# Swap by swap: a minibinder for FadM

The target was the acyl-CoA thioesterase FadM from Paracoccaceae.

Target sequence: MQPMRFIVGSRDCDELGHLNVSGYIYYCNRAGSAFMRDIGWPPGQGNGGRRYSFAAVHVVSDYLAEVREGQAILVRAGVAKIGGKSVTFDNRITLEDGTPVFRSLWKSALMDLDTRRAVEVPDDLRSALEVGLVARYWGK

Starting binder: DDFEEFEDVPLDFEVDHDDAGFIILISPDPNIVYLYNPRSGIPIELRFYGVPFSLSELADLLRSFGFPPPDFDFD

Predicted complex (target, then binder):
């Protein structure tokens, strides 16, 4: 997937103009939503009448560099692994020159909102997610 | 299995609480912070490599996660 480019806004920064700890996740979520839309699974839409949502079950995030208000960042949403009832997303942020800023592995259960049970990743979602599979898991 | 058991949190972490009821565990390693949801036992590991943070920022971050409900069935 092509990265999404953002200019870090003042609303996401502290009084010193540095991106808030939560702001890194905010930009990753925006790129993740765009990725899901691009593969035909827009967030908050009925997914063929299926009321499913991802729920975070294990998150590891590395904060590698500060980002200041006004800096441009490139955010890459990827898929590290597609499990039976879970998907692990691989999110990365760099500066435009490729300097690593942030990376996060985000293991999420696919939840049926009505039963509150983990459900198998449907074949159509599995096939769609395979477009975003990354060749190498970071840290490996 | 998709949902492996999580490892125990190390005993020598410093413990704090935010208004949302999450436990913030600060390890002796200044680069590692564990956030812990006491209802689910789900850990969130944050590793800081020269990026400063505050407890209020961690509290804000916790409010942005989409955790499963307490009665969520992993099976």
């Amino acid at each position: 997937m092509q990265p999404m480019r953002f200019i870090v806004g003042s609303r996401d920064c502290d009084e010193l103009g540095h991106l808030n700890v939560s702001g890194y996740i905010y930009y990753c979520n925006r790129a993740g939503s765009a990725f899901m839309r691009d593969i035909g699974w827009p967030p908050g839409q009925g997914n063929g009448g299926r009321r499913y949502s991802f729920a975070a079950v294990h998150v590891v995030s590395d904060y590698l560099a500060e980002v200041r208000e006004g800096q441009a960042i490139l955010v890459r949403a990827g898929v590290a692994k597609i499990g039976g009832k879970s998907v692990t997303f691989d999110n990365r942020i760099t500066l435009e020159d490729g300097t690593p800023v942030f990376r996060s592995l985000w293991k999420s259960a696919l939840m049926d909102l009505d039963t509150r049970r983990a459900v198998e990743v449907p074949d159509d979602l599995r096939s769609a997610l395979e477009v975003g599979l990354v060749a190498r898991y970071w840290g490996k | 299995d998709d949902f492996e058991e999580f490892e125990d949190v190390p005993l020598d972490f410093e413990v704090d609480h935010d208004d949302a009821g999450f436990i913030i565990l600060i390890s002796p390693d200044p680069n590692i912070v564990y956030l812990y949801n006491p209802r689910s036992g789900i850990p969130i590991e944050l590793r800081f490599y020269g990026v400063p943070f505050s407890l209020s920022e961690l509290a804000d971050l916790l409010r942005s996660f989409g955790f499963p409900p307490p009665d969520f069935d992993f099976d």

All structures and outcomes here were computed, not measured in an experiment.

## 1. F72W/F74Y/D75N

Under F72W/F74Y/D75N, predicted binding was essentially unaffected, so the starting design remained the template, the best design so far. In the binder's tail, Trp72 kept the target's Met111 and Arg116, trading Ala109, Arg117 and Ala118 for Leu113. Binder Tyr74 added target Met111, and binder Asn75 retained a backbone hydrogen bond to target Lys85. Gains and losses may have cancelled.

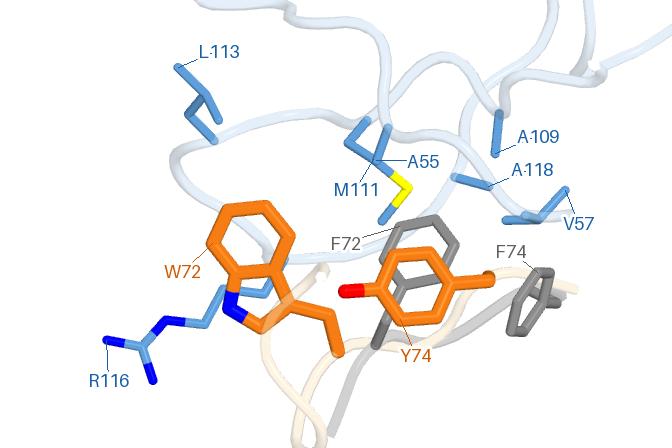
F72W/F74Y near target Val57, Met111 and Arg116, with old side chains gray, new ones orange and target residues blue. Each close-up shows one of several predicted models, with close polar atoms joined by dashes; the text goes by what most predictions agree on, which may be fewer bonds.

## 2. E4D/P69L

Consider E4D/P69L, which worsened predicted binding and left no reliable pose. Binder Glu4 had only grazed target Lys107, while binder Pro69 had rested against target Met111 and Arg116. Losing proline's rigidity may have loosened that loop, though neither swap was tested alone.

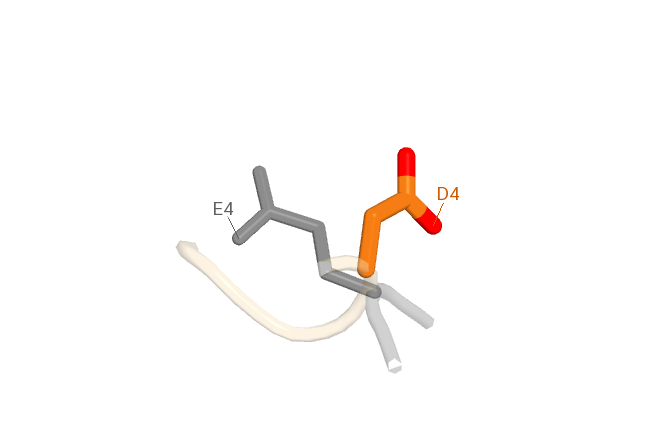
E4D laid onto the template's pose, with no target residue close enough to draw.

## 3. G66E/D71V

The predicted effect of G66E/D71V on binding was neutral, and the template stayed. The pose shifted, binder residue 66 lost its backbone hydrogen bonding with target Ala56, and binder Val71 could not keep aspartate's salt bridge to target Arg116. Both loop contacts seemed dispensable, perhaps offset by new packing on target Tyr63 and Leu64.

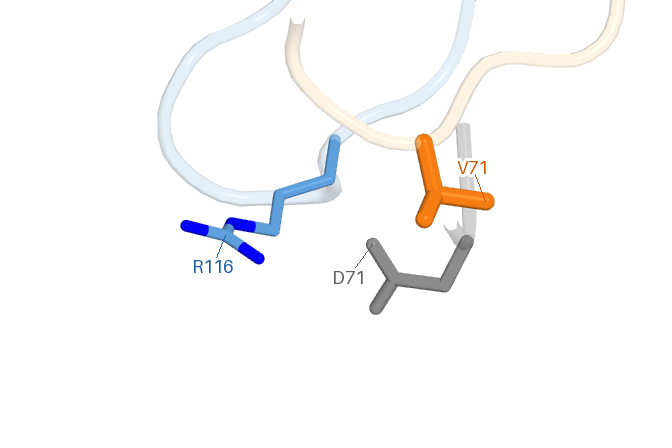
D71V beside target Arg116.

## 4. L46Y/L61A

As a result of L46Y/L61A, predicted affinity decreased, and the mutant could not be placed confidently. Binder strand residue Leu46 had brushed target Ser61 and Tyr63, and binder helix residue Leu61 had packed against target Ser22 and Ile25. Tyrosine may have crowded the strand, or alanine left a gap.

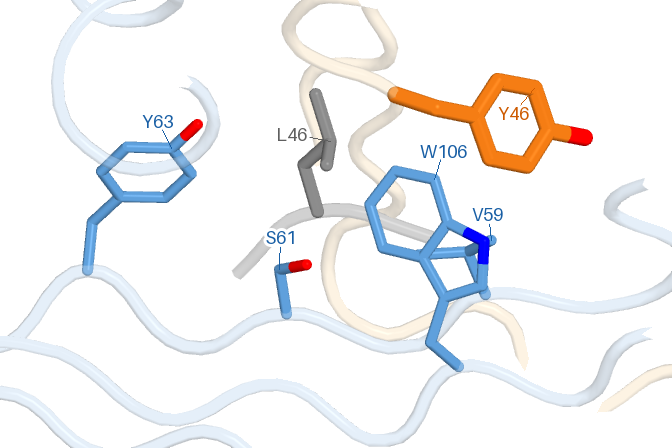
L46Y laid onto the template's pose near target Val59, Tyr63 and Trp106.

## 5. F48L/E57R/F72I

In silico, the F48L/E57R/F72I mutant's affinity declined relative to the template, with no dependable pose. Binder Phe48 had covered target Val21 and Tyr63, binder Glu57 had hydrogen-bonded to that valine's backbone, and binder Phe72 had lain against the target's Met111 patch. Two lost rings and a reversed charge left the cause unresolved.

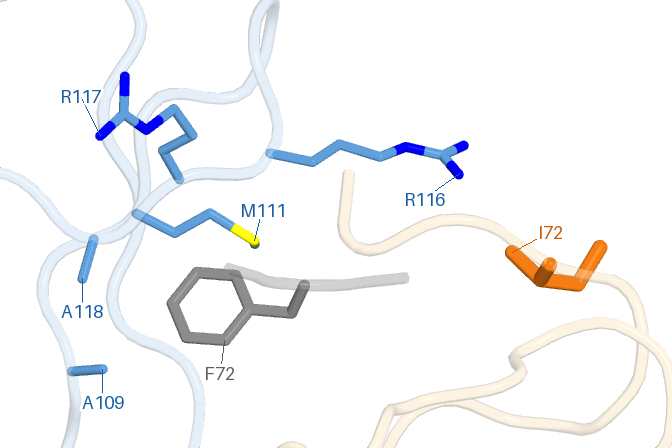
F72I laid onto the template's pose near target Ala109, Met111 and Ala118.

## 6. F48L/L61M/D71M

F48L/L61M/D71M on the target: a predicted impairment, without a trustworthy pose. The swaps altered the binder's contacts with target Tyr63, Ile25 and Arg116, respectively. Since the Arg116 salt bridge had already proved expendable, suspicion fell on the smaller binder Leu48, shared with the previous mutant, or the more flexible binder Met61.

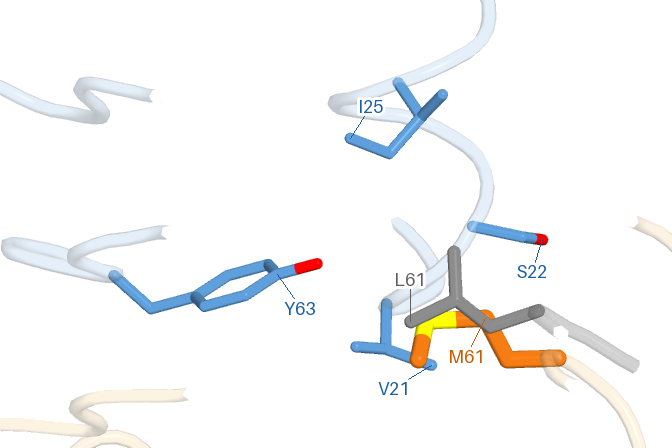
L61M near target Val21, Ser22, Ile25 and Tyr63.

## 7. P43L/Y49D/V51D

Under P43L/Y49D/V51D, predicted binding was worse and the pose uncertain. Binder Pro43 had touched target His58, while binder Tyr49 and Val51 had covered the target from Asp62 to Glu66. Two new aspartates facing that acidic stretch plausibly caused repulsion.

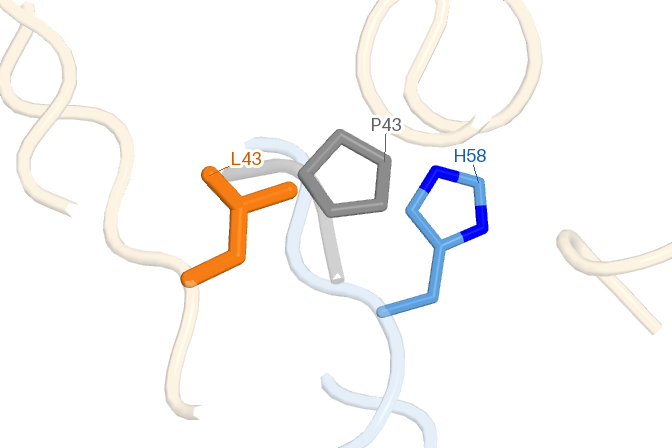
P43L laid onto the template's pose beside target His58.

## 8. D2N/L58I

Consider D2N/L58I, which left predicted binding about where it was and the template in place. Binder Asp2 had hydrogen-bonded to the backbone of target Gly84, Lys85 and Ser86, but asparagine made no lasting contact. Binder helix residue Ile58 merely grazed target Val21. The binder's N-terminal grip apparently mattered little.

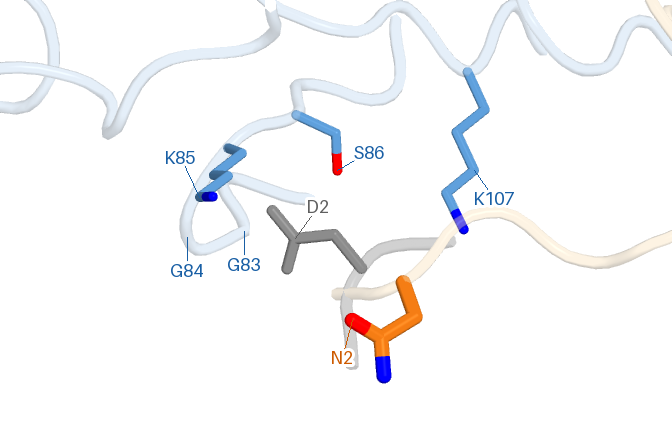
D2N near target Gly84, Lys85, Ser86 and Lys107.

## 9. D2G/Y49P/D73T

The predicted effect of D2G/Y49P/D73T on binding was detrimental, and no convincing pose emerged. Binder Tyr49 had paired its backbone with target Tyr63, and proline has no amide hydrogen to donate. That offered one explanation, but the mutant also gave up binder Asp2 and the salt bridge from binder Asp73 to target Arg117.

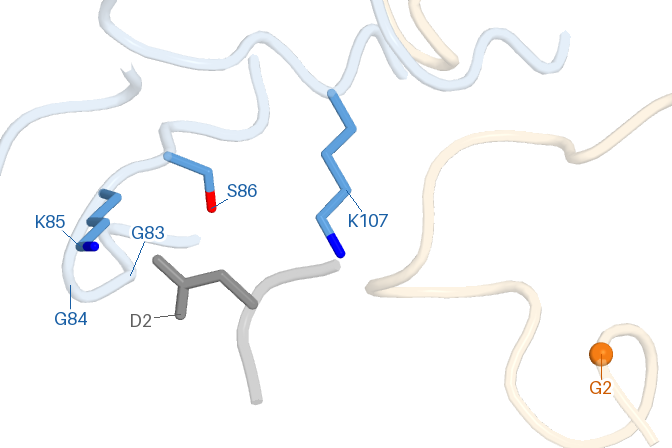
D2G laid onto the template's pose near target Gly84, Lys85 and Ser86.

## 10. I42V/P43F

As a result of I42V/P43F, predicted affinity increased greatly, and this mutant became the template. Binder Val42 packed on target Val57 as isoleucine had. Binder Phe43 still touched target His58 but added backbone hydrogen bonds with target Val57 and Val59. Replacing proline freed an amide, probably extending the pairing between the two proteins' strands, although the swaps were not separated. Binder Ser64 also gained contacts with target Ile25 and Asn29.

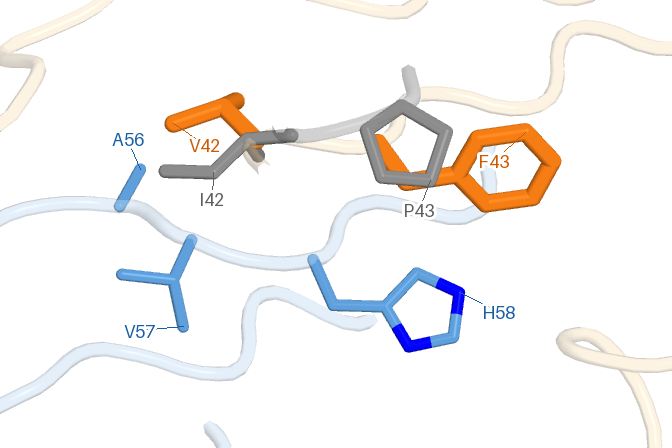
I42V/P43F near target Ala56, Val57 and His58.

## 11. L61V/F67L

In silico, the L61V/F67L mutant's affinity improved over the template, which it replaced. On the binder's helix, Val61 reached target Ile25 as well as Val21 and Ser22, which leucine had touched. Binder Leu67 kept phenylalanine's contact with target Ala56. The smaller side chains may have allowed a closer fit, with binder Leu46 now packing on target Tyr63.

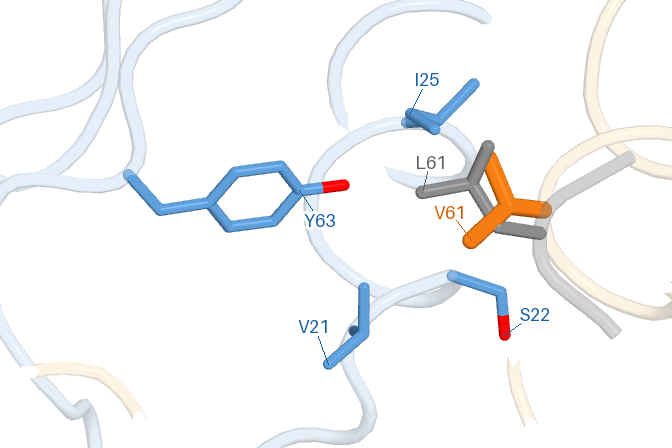
L61V near target Val21, Ser22, Ile25 and Tyr63.

## 12. S64Q/D71G

S64Q/D71G on the target: a predicted wash, leaving the template unchanged. Binder Gln64 kept serine's contacts with target Ile25 and Asn29 and extended to Ser22 and Tyr26. Binder Gly71 lost the salt bridge to target Arg116, which instead hydrogen-bonded to the backbone of binder Pro70. Broader helix contact brought no net gain.

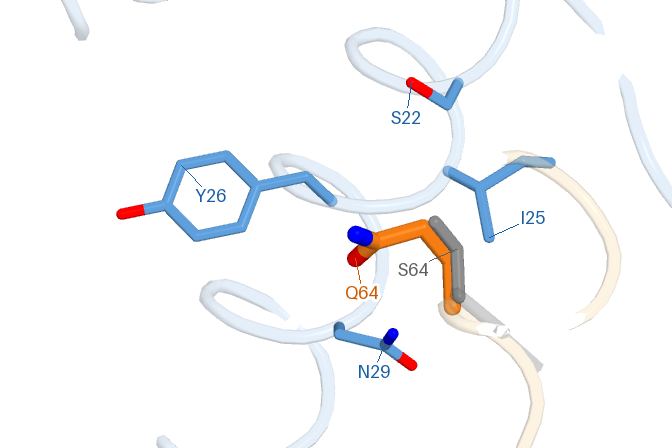
S64Q near target Ser22, Ile25, Tyr26 and Asn29.

## 13. S40T/Y49K

Under S40T/Y49K, predicted binding was about the same, so the template held. Binder residue 40 made no stable target contact in either form. Binder Lys49 preserved tyrosine's backbone pairing with target Tyr63 and packing on Leu64, adding a salt bridge to target Asp62. Exposed salt bridges often earn little because water competes for both charges.

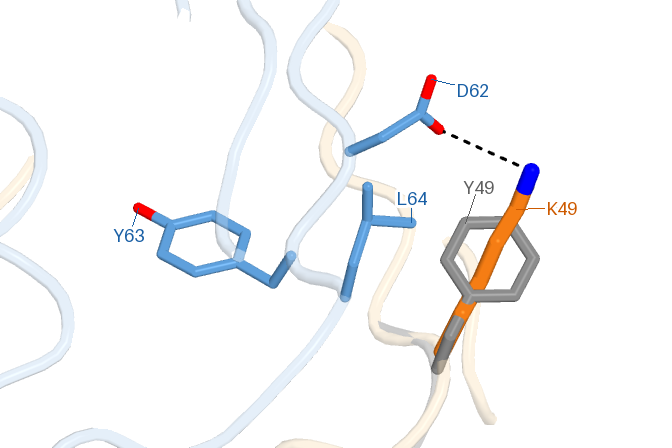
Y49K beside target Asp62, Tyr63 and Leu64.

## 14. S64E/D71G

Consider S64E/D71G, which sharply worsened predicted binding and yielded no credible pose. It differed from mutant 12 only in having glutamate instead of glutamine at binder position 64, where serine had contacted target Ile25 and Asn29. The charge seemed costly in this background, though the contacts did not explain so large a drop.

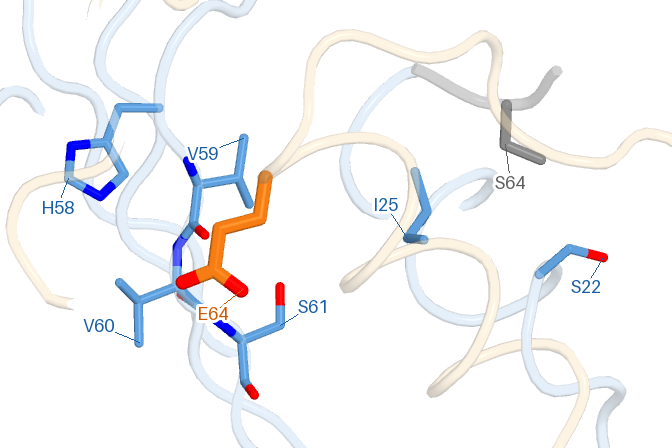
S64E laid onto the template's pose near target Ser22, Ile25 and Val59.

## 15. P52Y/F72E

The predicted effect of P52Y/F72E on binding was strongly detrimental. Binder Tyr52 lost proline's contact with target Glu66. Binder Glu72 held on to target Arg117 and Ala118 but abandoned Ala109, Met111 and Arg116. The pose shifted, separating binder Phe48 from target Val21. A carboxylate was probably a poor substitute for a ring on this partly nonpolar patch, though either swap could have contributed.

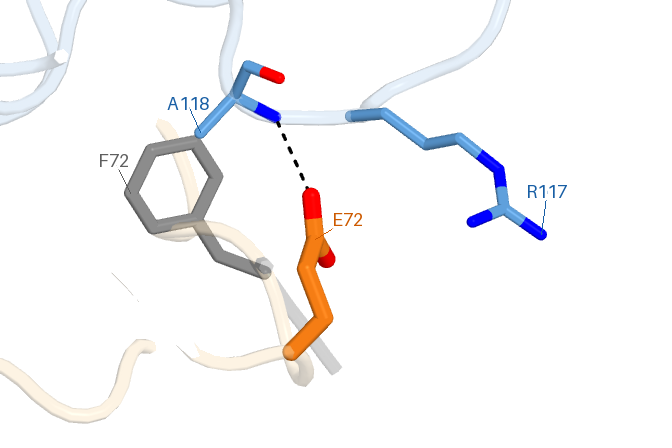
F72E near target Arg117 and Ala118, with the old binder laid onto the new pose.

## 16. E45I/V61Y

As a result of E45I/V61Y, predicted affinity decreased. Binder Ile45 preserved glutamate's backbone pairing with target Val59 and Ser61. However, the pose moved, and binder residues 61, 64 and 65 all lost target Ile25. The bulky tyrosine may have pried the binder's helix away.

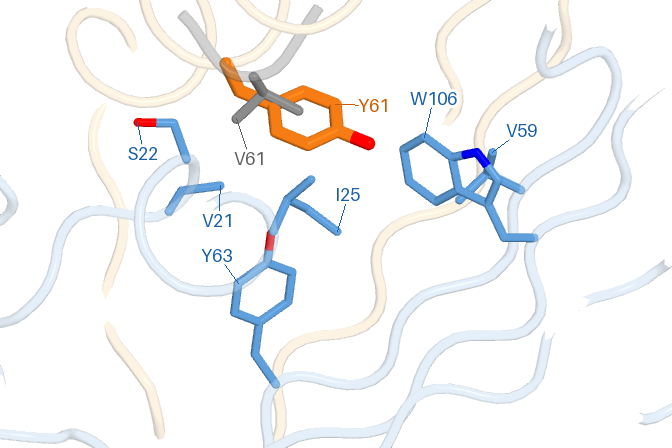
V61Y near target Val21, Ser22, Ile25 and Trp106.

## 17. F43R/Y49K/G66N

In silico, the F43R/Y49K/G66N mutant's affinity improved over the template, and it took over that role. Binder Arg43 kept the strand pairing and added a hydrogen bond to target His58. Binder Asn66 retained glycine's bonding with target Ala56 and added hydrogen bonds to Ser53 and the Phe54 backbone. Binder Lys49 formed a salt bridge with target Asp62 but sat near the like-charged Arg103. Because Y49K had been neutral in mutant 13, the other swaps seemed likelier contributors.

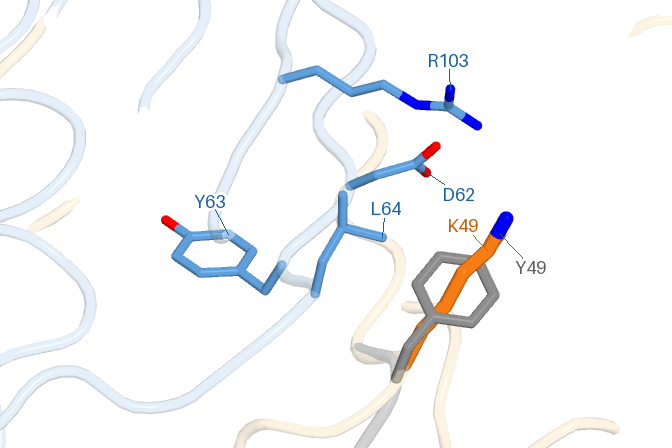
Y49K near target Asp62, Tyr63, Leu64 and Arg103.

## 18. S64E/F74L

S64E/F74L on the target: a predicted wash, so the template was kept. Binder Leu74 made only glancing contacts, whereas phenylalanine had packed on target Lys85, Ser86, Lys107 and Ala109. Binder Glu64 made the same contacts as glutamine in mutant 12, adding target Ser22 and Tyr26. Unlike mutant 14, this one tolerated the glutamate, so its cost evidently depended on the surrounding sequence.

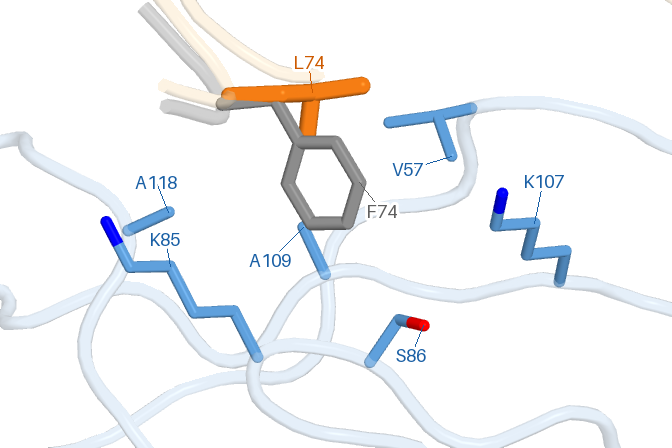
F74L near target Val57, Lys85, Lys107 and Ala109.

## 19. I44K/R47E/F53W

Under I44K/R47E/F53W, predicted binding was far worse, with no reliable pose. Binder Ile44 had packed on target Val59, binder Arg47 had formed a salt bridge with target Asp62, and binder Phe53 had only brushed target Val21. A charge on a hydrophobic contact and an acid facing an acid were both plausible causes.

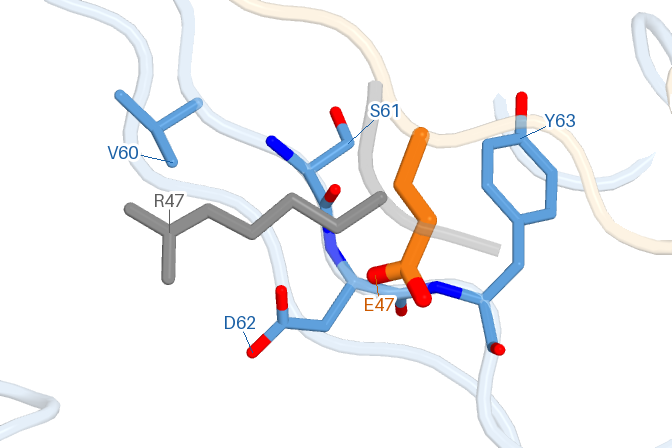
R47E laid onto the template's pose near target Val60, Asp62 and Tyr63.

## What the target wants

The best design was mutant 17, which carried I42V/P43R/Y49K/L61V/G66N/F67L and was predicted to bind far better than the start.

Final binder: DDFEEFEDVPLDFEVDHDDAGFIILISPDPNIVYLYNPRSGVRIELRFKGVPFSLSELADVLRSFNLPPPDFDFD

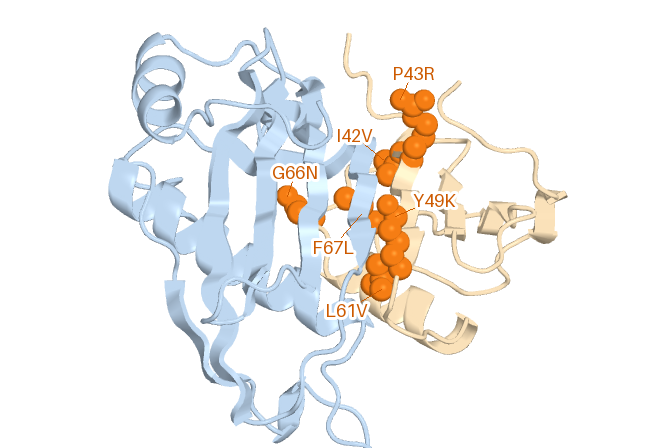
The whole final complex, target pale blue and binder pale orange, with side chains that differ from the start as orange spheres.

The predictions favored a binder strand paired with the target from Val57 to Tyr63, through backbone hydrogen bonds at binder positions 43, 45, 47 and 49. The best designs avoided proline at these positions. They kept hydrophobic binder residues at 44 against target Val59 and at 46, 48 and 51 against target Tyr63, with Arg47 and optionally Lys49 facing target Asp62.

Beyond the strand, the models favored compact binder Val61 near target Val21, binder Phe65 against target Ile25 and Trp106, and polar binder Asn66 beside target Ser53. Binder Pro69 and an aromatic residue at 72 covered target Met111, while binder positions 2, 71 and 74 were more forgiving.

The predictions argued against acids at binder positions 47, 49, 51 and 72, lysine at 44, leucine at 48, and alanine or tyrosine at 61, and glutamate at 64 was risky. Every mutant combined swaps, so these preferences remained inferences.